# Substitutions in an antibody Fv designed against a nitrile hydratase family protein

A helical tryptophan, flanked by an asparagine and a nearby lysine, marked the site addressed on the target, a bacterial nitrile hydratase alpha/thiocyanate hydrolase gamma domain-containing protein. All structures and outcomes came from computation, with effects judged by interface scores rather than by experiment.

Target sequence: MIGARLVAKAWTNPDFRERLLADADAVLISEGAQGAEIEHIEVKANEPGVHNVVVCTLCSCYPWALLGLPPNWYKSPEYRARIVREPRKVLNEMGLTLETETELRVWDSSSETRFLVLPEQPEGTDDLDLEDLARLVTRDSMIGVAKAITP

Starting Fv: VH: EVQLVESGGGLVQPGGSLRLSCAASGFLSPILGTHWVRQAPGKGLEWVASIGRAVRFPSYADSVKGRFTISADTSKNTAYLQMNSLRAEDTAVYYCAREEQVRDADGVDVEVIAYWGQGTLVTVSS VL: DIQMTQSPSSLSASVGDRVTITCRASQSKYNLLAWYQQKPGKAPKLLIYSASNLASGVPSRFSGSRSGTDFTLTISSLQPEDFATYYCQQYDYDTSLYTFGQGTKVEIK

Predicted starting complex, target first:
């Protein structure tokens, strides 16, 4: 999964992370990304006190070349409506409970701009190589409804 | 280990109703869906319905639309199939099944129907 | 709706034989086909997902492949425990509908 490799690289390379957040399109070109053409990508980083989640309220858009097909629930009218209206409650029902003080940001993808979440690196993983780090990054963590896997 | 136990099967007259239950044990992600799959005696498998547990979006086979309703109660780790207006052709063993998220050879995460219960027999007979 | 045609409906083979079962889908837009094994009186067991990926704990003699709309399950060297009925299952991502093939009964001589 191309998205998982990009996340792992961003975790270990501060300069790469900064370029990815500033201009994801340029980074994708330089990394030789394969698959469907994607017109414009914006990466939104999770940080202490900030959590991002992606939706497409009009359909099921997201960066398919980086993540594969959207999960069935992502296309559902319930997710698309509720994640905008009551995102913290939806995430909690999906198994992710965020601290009250955490700012939760919802990004609405379209055919013109597609969002990807850069999840936080799990603690205790500094010694893992890129391949093992990429295994911790799930599709759902790059949508923002889960955190990366803790080993 | 995930274990699924169906219950609620039995003998019912045409036009009658039954409610099937699927109780799950073990860790089950609230994102992953539940399916009902049936098998008439001596016949093949037929998918009936599915529902996402946390974000509910039910889906039904054409053969049961309007008659069957799938639901889930996450607090009881249980899914249900309400079957109304039953017909003789609904006679089958009904399996409950759960999804698992797996990663394919290209590193893509996908959902597959992976865990199955033992089945419960529904007989619709006059 | 995706229509599935599974062939053959039954076959007989000897231990050690190579066995091939085919499912033809009416559409092949996605690689969302799985193979299941079912023994008499038991629930189905997942063998292959996404056309060619071996499920956990499944022996390596099982493999899956795709050519266009034709999906194939192969058992490279049939074993006595492989006597079962095999089903393909397509997921139509666009309609959220699931469809099983009609089944192939494998009998061991």
């Amino acid at each position: 999964m191309i998205g998982a490799r990009l996340v792992a690289k961003a975790w270990t390379n501060p300069d790469f992370r900064e370029r990815l957040l500033a201009d994801a399109d340029a980074v994708l070109i330089s990394e030789g990304a394969q698959g469907a053409e994607i017109e414009h990508i914006e990466v939104k980083a999770n940080e202490p006190g900030v959590h991002n989640v992606v939706v497409c309220t009009l359909c099921s858009c997201y960066p398919w070349a980086l993540l594969g097909l959207p999960p069935n629930w992502y296309k559902s009218p319930e997710y698309r409506a509720r994640i905008v209206r009551e995102p913290r409650k939806v995430l909690n029902e999906m198994g992710l409970t965020l601290e009250t003080e955490t700012e939760l940001r919802v990004w609405d993808s379209s055919s013109e701009t597609r969002f990807l979440v850069l999840p936080e690196q799990p603690e205790g993983t500094d010694d893992l190589d890129l391949e093992d780090l990429a295994r911790l990054v799930t599709r759902d963590s790059m949508i923002g409804v889960a955190k990366a896997i803790t080993p | 280990e995930v274990q699924l136990v169906e219950s609620g099967g039995g003998l019912v007259q045409p036009g009658g109703s039954l409610r099937l239950s699927c109780a799950a044990s073990g860790f089950l992600s609230p994102i992953l869906g539940t399916h009902w799959v049936r098998q008439a005696p001596g016949k093949g498998l037929e998918w009936v319905a599915s529902i996402g547990r946390a974000v509910r979006f039910p889906s039904y086979a054409d053969s049961v639309k309007g008659r069957f309703t799938i639901s889930a109660d996450t607090s009881k780790n249980t899914a249900y199939l309400q079957m109304n207006s039953l017909r003789a052709e609904d006679t089958a063993v009904y399996y409950c099944a759960r999804e698992e998220q797996v990663r394919d050879a290209d590193g893509v995460d996908v959902e597959v129907i992976a865990y199955w219960g033992q089945g419960t027999l529904v007989t619709v007979s006059s | 709706d995706i229509q599935m045609t599974q062939s053959p409906s039954s076959l007989s083979a000897s231990v050690g034989d190579r066995v091939t079962i085919t499912c033809r889908a009416s559409q092949s837009k996605y690689n969302l086909l799985a193979w299941y094994q079912q023994k008499p009186g038991k629930a189905p067991k997942l063998l292959i997902y996404s056309a060619s990926n071996l499920a956990s704990g499944v022996p390596s003699r099982f493999s899956g492949s795709r050519s266009g709309t034709d999906f194939t399950l192969t058992i490279s060297s049939l074993q006595p425990e492989d006597f079962a009925t095999y089903y393909c299952q397509q997921y139509d991502y666009d309609t959220s509908l699931y469809t099983f093939g009609q089944g192939t009964k494998v009998e061991i001589k």

Numbering is sequential along each chain. Binder residues carry VH or VL, and all others belong to the target. Each round was built on and compared with the incumbent, the best design up to that point.

## Round 1: VH Phe57Met and VL Tyr93Arg

VH Phe57 in CDR-H2 rested against Ser76 and Pro77. VL Tyr93 in CDR-L3 covered Leu69, Pro70 and Lys75, hydrogen-bonding to the last two. The double substitution ranked far lower than the starting design and was dropped.

The methionine only grazed Glu78, and VH Val55 lost its contact there. The arginine kept both hydrogen bonds but brought a positive charge close to Lys75. Lost aromatic packing and charge repulsion were plausible causes, though their shares could not be separated.

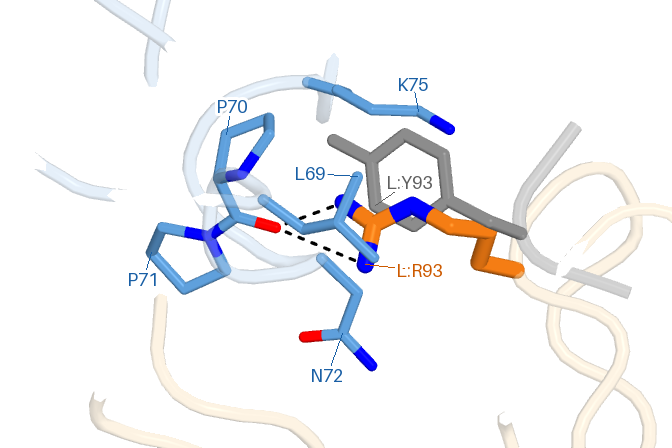
VL Tyr93Arg, with the old side chain gray, the new one orange, and target residues including Leu69, Pro70 and Lys75 blue. These views use one predicted model apiece and draw its polar contacts as dashes; the text counts only contacts that most of the models share.

## Round 2: VH Ile31Ser

VH Ile31 in CDR-H1 lay against Trp73 and Met94. With serine, the design scored about level with the incumbent, which stayed. Serine hardly reached either residue, but new packing of VH Val55 against Trp73 and VH Arg56 against Glu78 may have compensated.

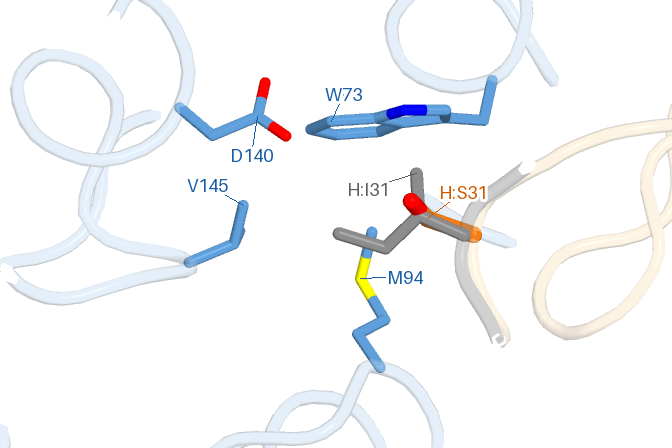
VH Ile31Ser beside Trp73, Met94 and Asp140.

## Round 3: VL Tyr93Phe

This substitution removed the hydroxyl from VL Tyr93, which bonded to the Pro70 backbone. The rank hardly moved, and tyrosine was retained. Phenylalanine lost that bond but preserved the packing and added Trp64, suggesting that the hydroxyl was dispensable.

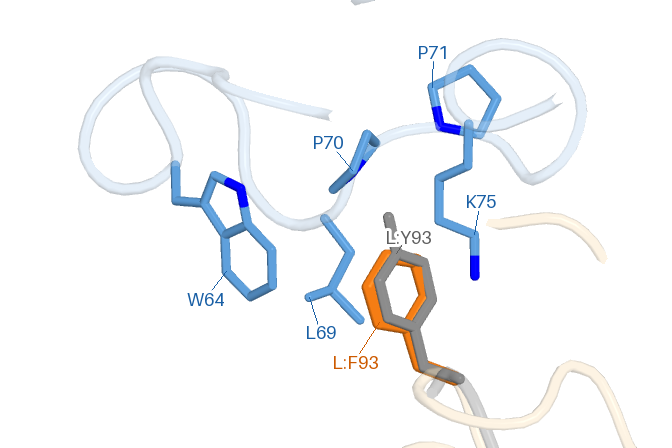
VL Tyr93Phe with Trp64, Leu69, Pro70 and Lys75.

## Round 4: VL Leu32Phe

VL Leu32 in CDR-L1 made a hydrophobic contact with Leu69. Phenylalanine was inferior by the score and was rejected. It still met Leu69, but backbone hydrogen bonds from VL Tyr93 to Lys75 and from VH Asp109 to Arg139 disappeared. The bulkier ring may have shifted how the Fv sat.

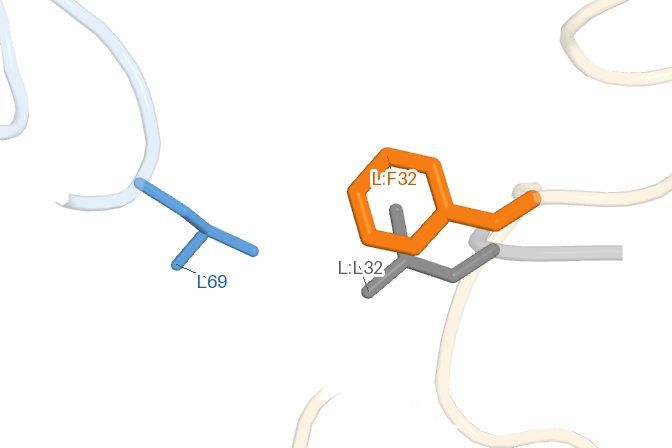
VL Leu32Phe next to Leu69.

## Round 5: VH Gly33Glu

VH Gly33 in CDR-H1 had no consistent contact with the target. The glutamate variant ranked higher and became the incumbent.

The new side chain lay against Asn72 and hydrogen-bonded to it. Elsewhere, VH Val55 reached Trp73 and VH Arg103 bonded to the Arg135 backbone, while the VH Asp109 backbone lost its bond to Arg139. The gain probably came from filling unused space beside Asn72, whose amide is a suitable partner for a carboxylate.

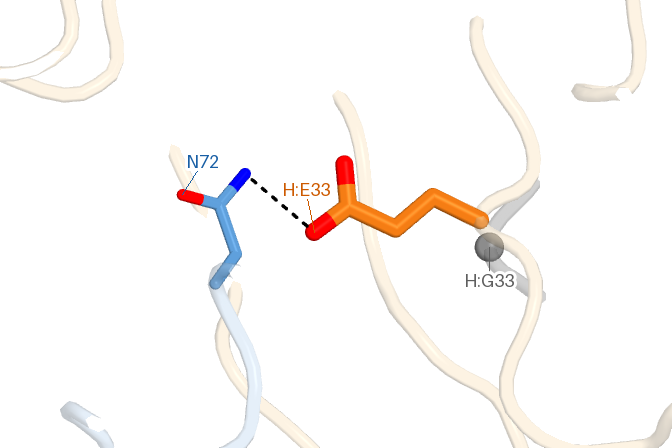
VH Gly33Glu next to Asn72.

## Round 6: VH Ile31Arg and VH Gly107Leu

VH Ile31 contacted Trp73 and Met94, while VH Gly107 in CDR-H3 only brushed Met1. Together the substitutions scored above the incumbent, and both were carried forward.

Arginine kept the isoleucine's contacts, reached Val145, bonded to the Met94 backbone and formed a salt bridge with Asp140. Its aliphatic stem and charged tip appeared to suit a hydrophobic patch with an acidic edge. Leucine settled against Met1 and Ala134. Neither substitution was tested alone, so the gain belonged to the pair.

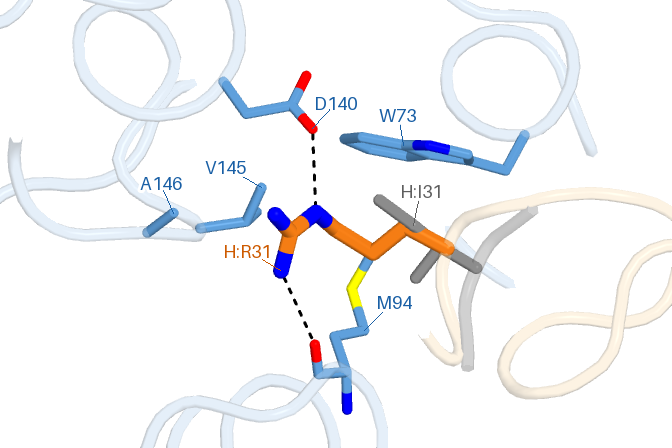
VH Ile31Arg among Trp73, Met94, Asp140 and Val145.

## Round 7: VH Asp106Ala and VL Tyr30Asn

VH Asp106 in CDR-H3 bonded through its backbone to Met1 and Arg5, and VL Tyr30 in CDR-L1 leaned on Trp64 and Leu69. The variant ranked alongside the incumbent without replacing it. Alanine lost both bonds, and asparagine kept only Leu69. The contacts did not explain why these losses were tolerated.

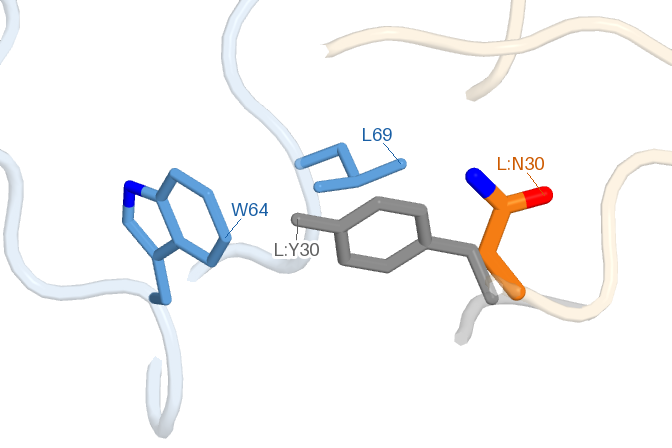
VL Tyr30Asn beside Trp64 and Leu69.

## Round 8: VH Glu33Leu and VL Ser96Asp

VH Glu33 hydrogen-bonded to Asn72, and VL Ser96 in CDR-L3 to both Asn72 and Lys75. The score was essentially unchanged, so the incumbent stood.

Leucine still touched Asn72 and aspartate formed a salt bridge with Lys75, but Asn72 lost its bonds to both positions and to VL Tyr91. The salt bridge may have offset these losses, or packing may have been what mattered at VH position 33.

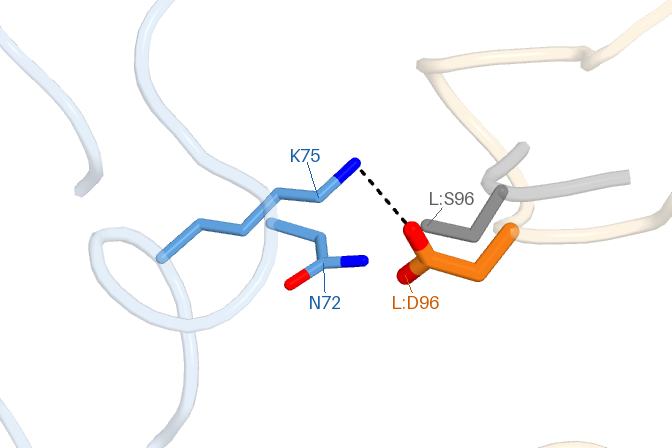
VL Ser96Asp with Asn72 and Lys75.

## Round 9: VH Asp109Gly

VH Asp109 in CDR-H3 lay along Arg139 and bonded to its backbone. Glycine scored below the incumbent and was discarded. It made only marginal contact with Arg139, so the loop had probably lost a polar anchor.

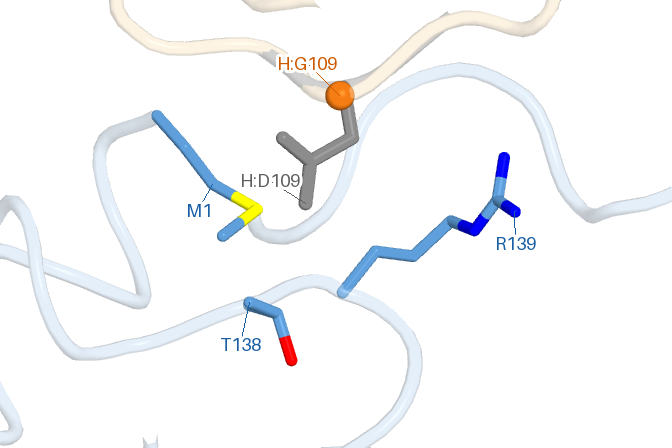
VH Asp109Gly near Met1, Thr138 and Arg139.

## Round 10: VL Tyr30Leu

The ring of VL Tyr30 spanned Trp64 and Leu69. Leucine was neither superior nor inferior by the score and was not adopted. It touched only Trp64, suggesting, as in round 7, that partial coverage of this patch sufficed.

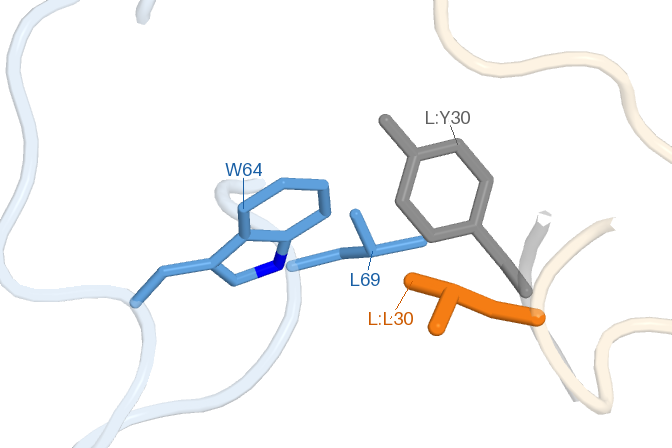
VL Tyr30Leu beside Trp64 and Leu69.

## Round 11: VH Phe57Tyr and VH Leu107Phe

In the incumbent, VH Phe57 covered Asn72, Lys75, Ser76 and Pro77, and VH Leu107 met Met1 and Ala134. The pair ranked about the same and was set aside. Tyrosine reproduced the ring's contacts, while the new phenylalanine moved to Glu131 and Arg135, apparently an even trade.

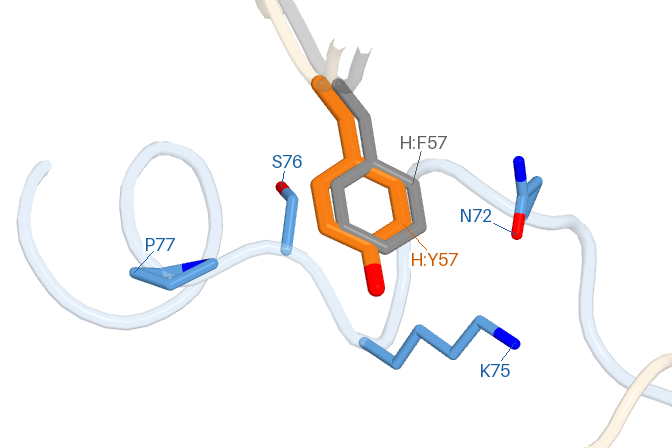
VH Phe57Tyr with Asn72, Lys75, Ser76 and Pro77.

## Round 12: VH Leu107Gln and VL Tyr93Trp

VH Leu107 sat against Met1 and Ala134, and VL Tyr93 against Trp64, Leu69, Pro70 and Lys75. A comparable score left the incumbent in place. Glutamine exchanged the leucine's packing for a backbone bond with Met1. Tryptophan kept the tyrosine's contacts and bonded to the Pro70 backbone, implying room for a larger aromatic ring.

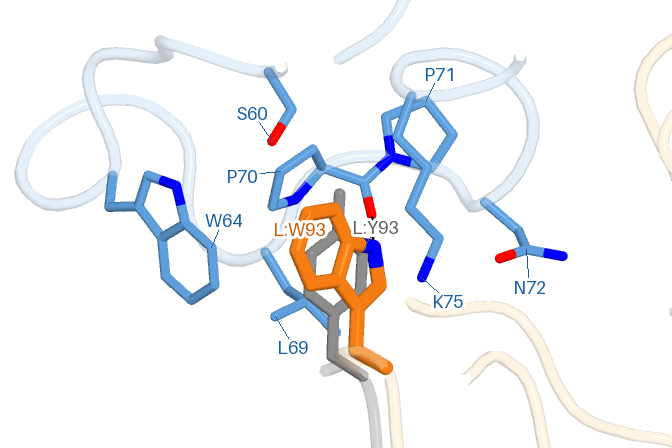
VL Tyr93Trp among Trp64, Leu69, Pro70 and Lys75.

## Round 13: VH Ala105Lys and VH Val108Met

In CDR-H3, VH Ala105 skimmed Arg5 and VH Val108 rested on Met1. The variant scored on a par with the incumbent and was not kept. Lysine found no lasting partner, and methionine shifted to Ile2, Leu66 and Leu67, probably swapping one hydrophobic contact for another of similar worth.

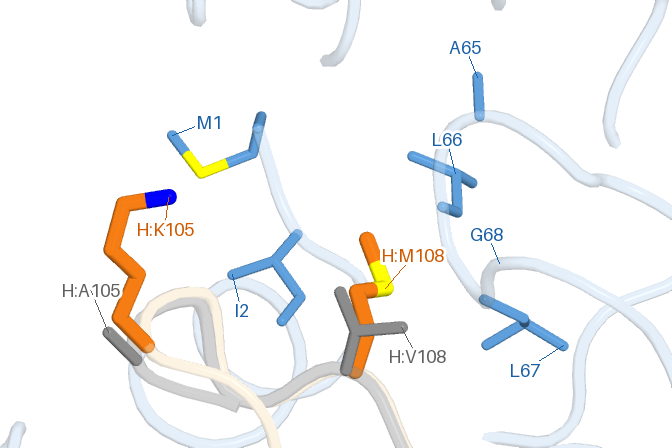
VH Val108Met and VH Ala105Lys, shown with Met1, Ile2, Leu66 and Leu67.

## Round 14: VL Tyr91Phe

VL Tyr91 in CDR-L3 hydrogen-bonded to Asn72. Removing its hydroxyl made no clear difference to the rank, and the incumbent remained. The bond vanished, but one appeared between VL Tyr93 and the Pro70 backbone, possibly in compensation.

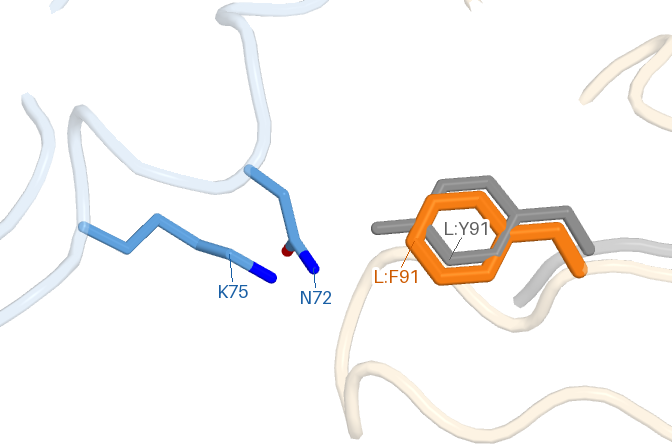
VL Tyr91Phe near Asn72 and Lys75.

## Round 15: VL Ser96Pro

VL Ser96 bonded to Asn72 and Lys75. Proline scored much the same, and serine was retained. Lacking a hydroxyl, proline lost both bonds, and VH Phe57 slipped off Lys75. New bonds from VL Tyr98 to Asn72 and from VL Tyr93 to Pro70 may have restored the balance.

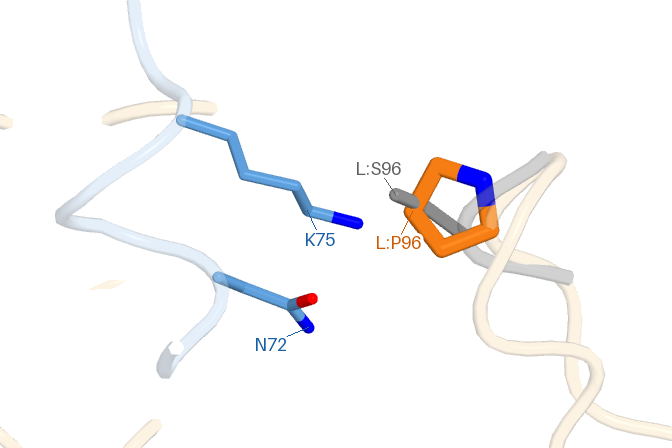
VL Ser96Pro near Asn72 and Lys75.

## Round 16: VH Asp109Phe and VL Tyr91Phe

VH Asp109 bonded to the Arg139 backbone, and VL Tyr91 to Asn72. With phenylalanine at both positions, the design ranked lower and was rejected.

VH Phe109 contacted Met1, Thr138 and Arg139 and bonded to Arg139 through its own backbone, but the aspartate's bond was gone and VH Leu107 left Ala134. VL Phe91 again lost the Asn72 bond. Because that substitution had been neutral alone, VH Asp109Phe was the likelier cause.

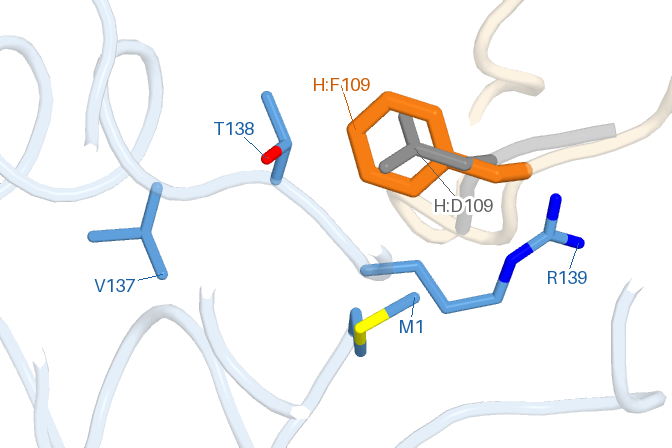
VH Asp109Phe with Met1, Thr138 and Arg139.

## Round 17: VL Tyr91Ala

This substitution removed the whole ring of VL Tyr91, a hydrogen-bond partner of Asn72. The design ranked about level with the incumbent, which was kept. Alanine made no persistent contact and VH Phe57 left Lys75, but VL Tyr98 bonded to Asn72 and VL Tyr93 to Pro70. Neighbouring residues apparently covered the loss.

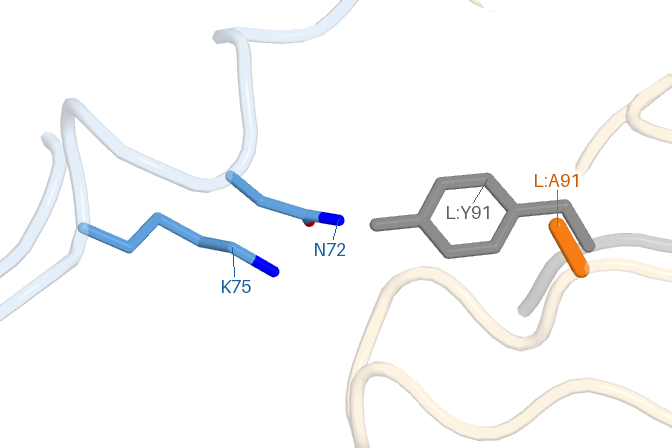
VL Tyr91Ala near Asn72 and Lys75.

## The design with VH Ile31Arg, Gly33Glu and Gly107Leu

The round 6 design was the best overall. It ranked higher than the start, and its interface was predicted with confidence.

Final Fv: VH: EVQLVESGGGLVQPGGSLRLSCAASGFLSPRLETHWVRQAPGKGLEWVASIGRAVRFPSYADSVKGRFTISADTSKNTAYLQMNSLRAEDTAVYYCAREEQVRDADLVDVEVIAYWGQGTLVTVSS VL: DIQMTQSPSSLSASVGDRVTITCRASQSKYNLLAWYQQKPGKAPKLLIYSASNLASGVPSRFSGSRSGTDFTLTISSLQPEDFATYYCQQYDYDTSLYTFGQGTKVEIK

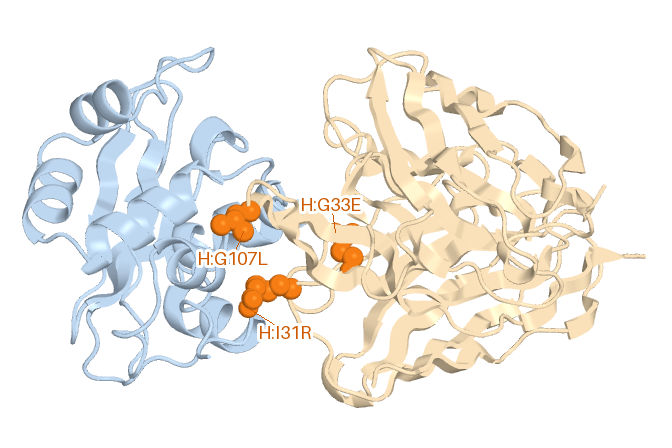
The final complex, with the target pale blue, the binder pale orange and side chains differing from the start as orange spheres.

The predictions favored a side chain that reached Asn72 from VH position 33, with glutamate the one isolated gain. They also favored, as a pair, VH Arg31 spanning Trp73, Met94 and Asp140 and VH Leu107 beside Met1. Aspartate was preferred at VH position 109, against the Arg139 backbone. Every aromatic ring tried was accommodated at VH position 57, over Ser76 and Pro77, and at VL position 93, over Leu69, Pro70 and Lys75. VH positions 105 to 108 and VL positions 30, 91 and 96 tolerated varied side chains.

The changes to avoid, by these predictions, were glycine or a bulky ring in place of VH Asp109, phenylalanine in place of VL Leu32, and above all the combined loss of the VH Phe57 and VL Tyr93 rings with a positive charge placed beside Lys75.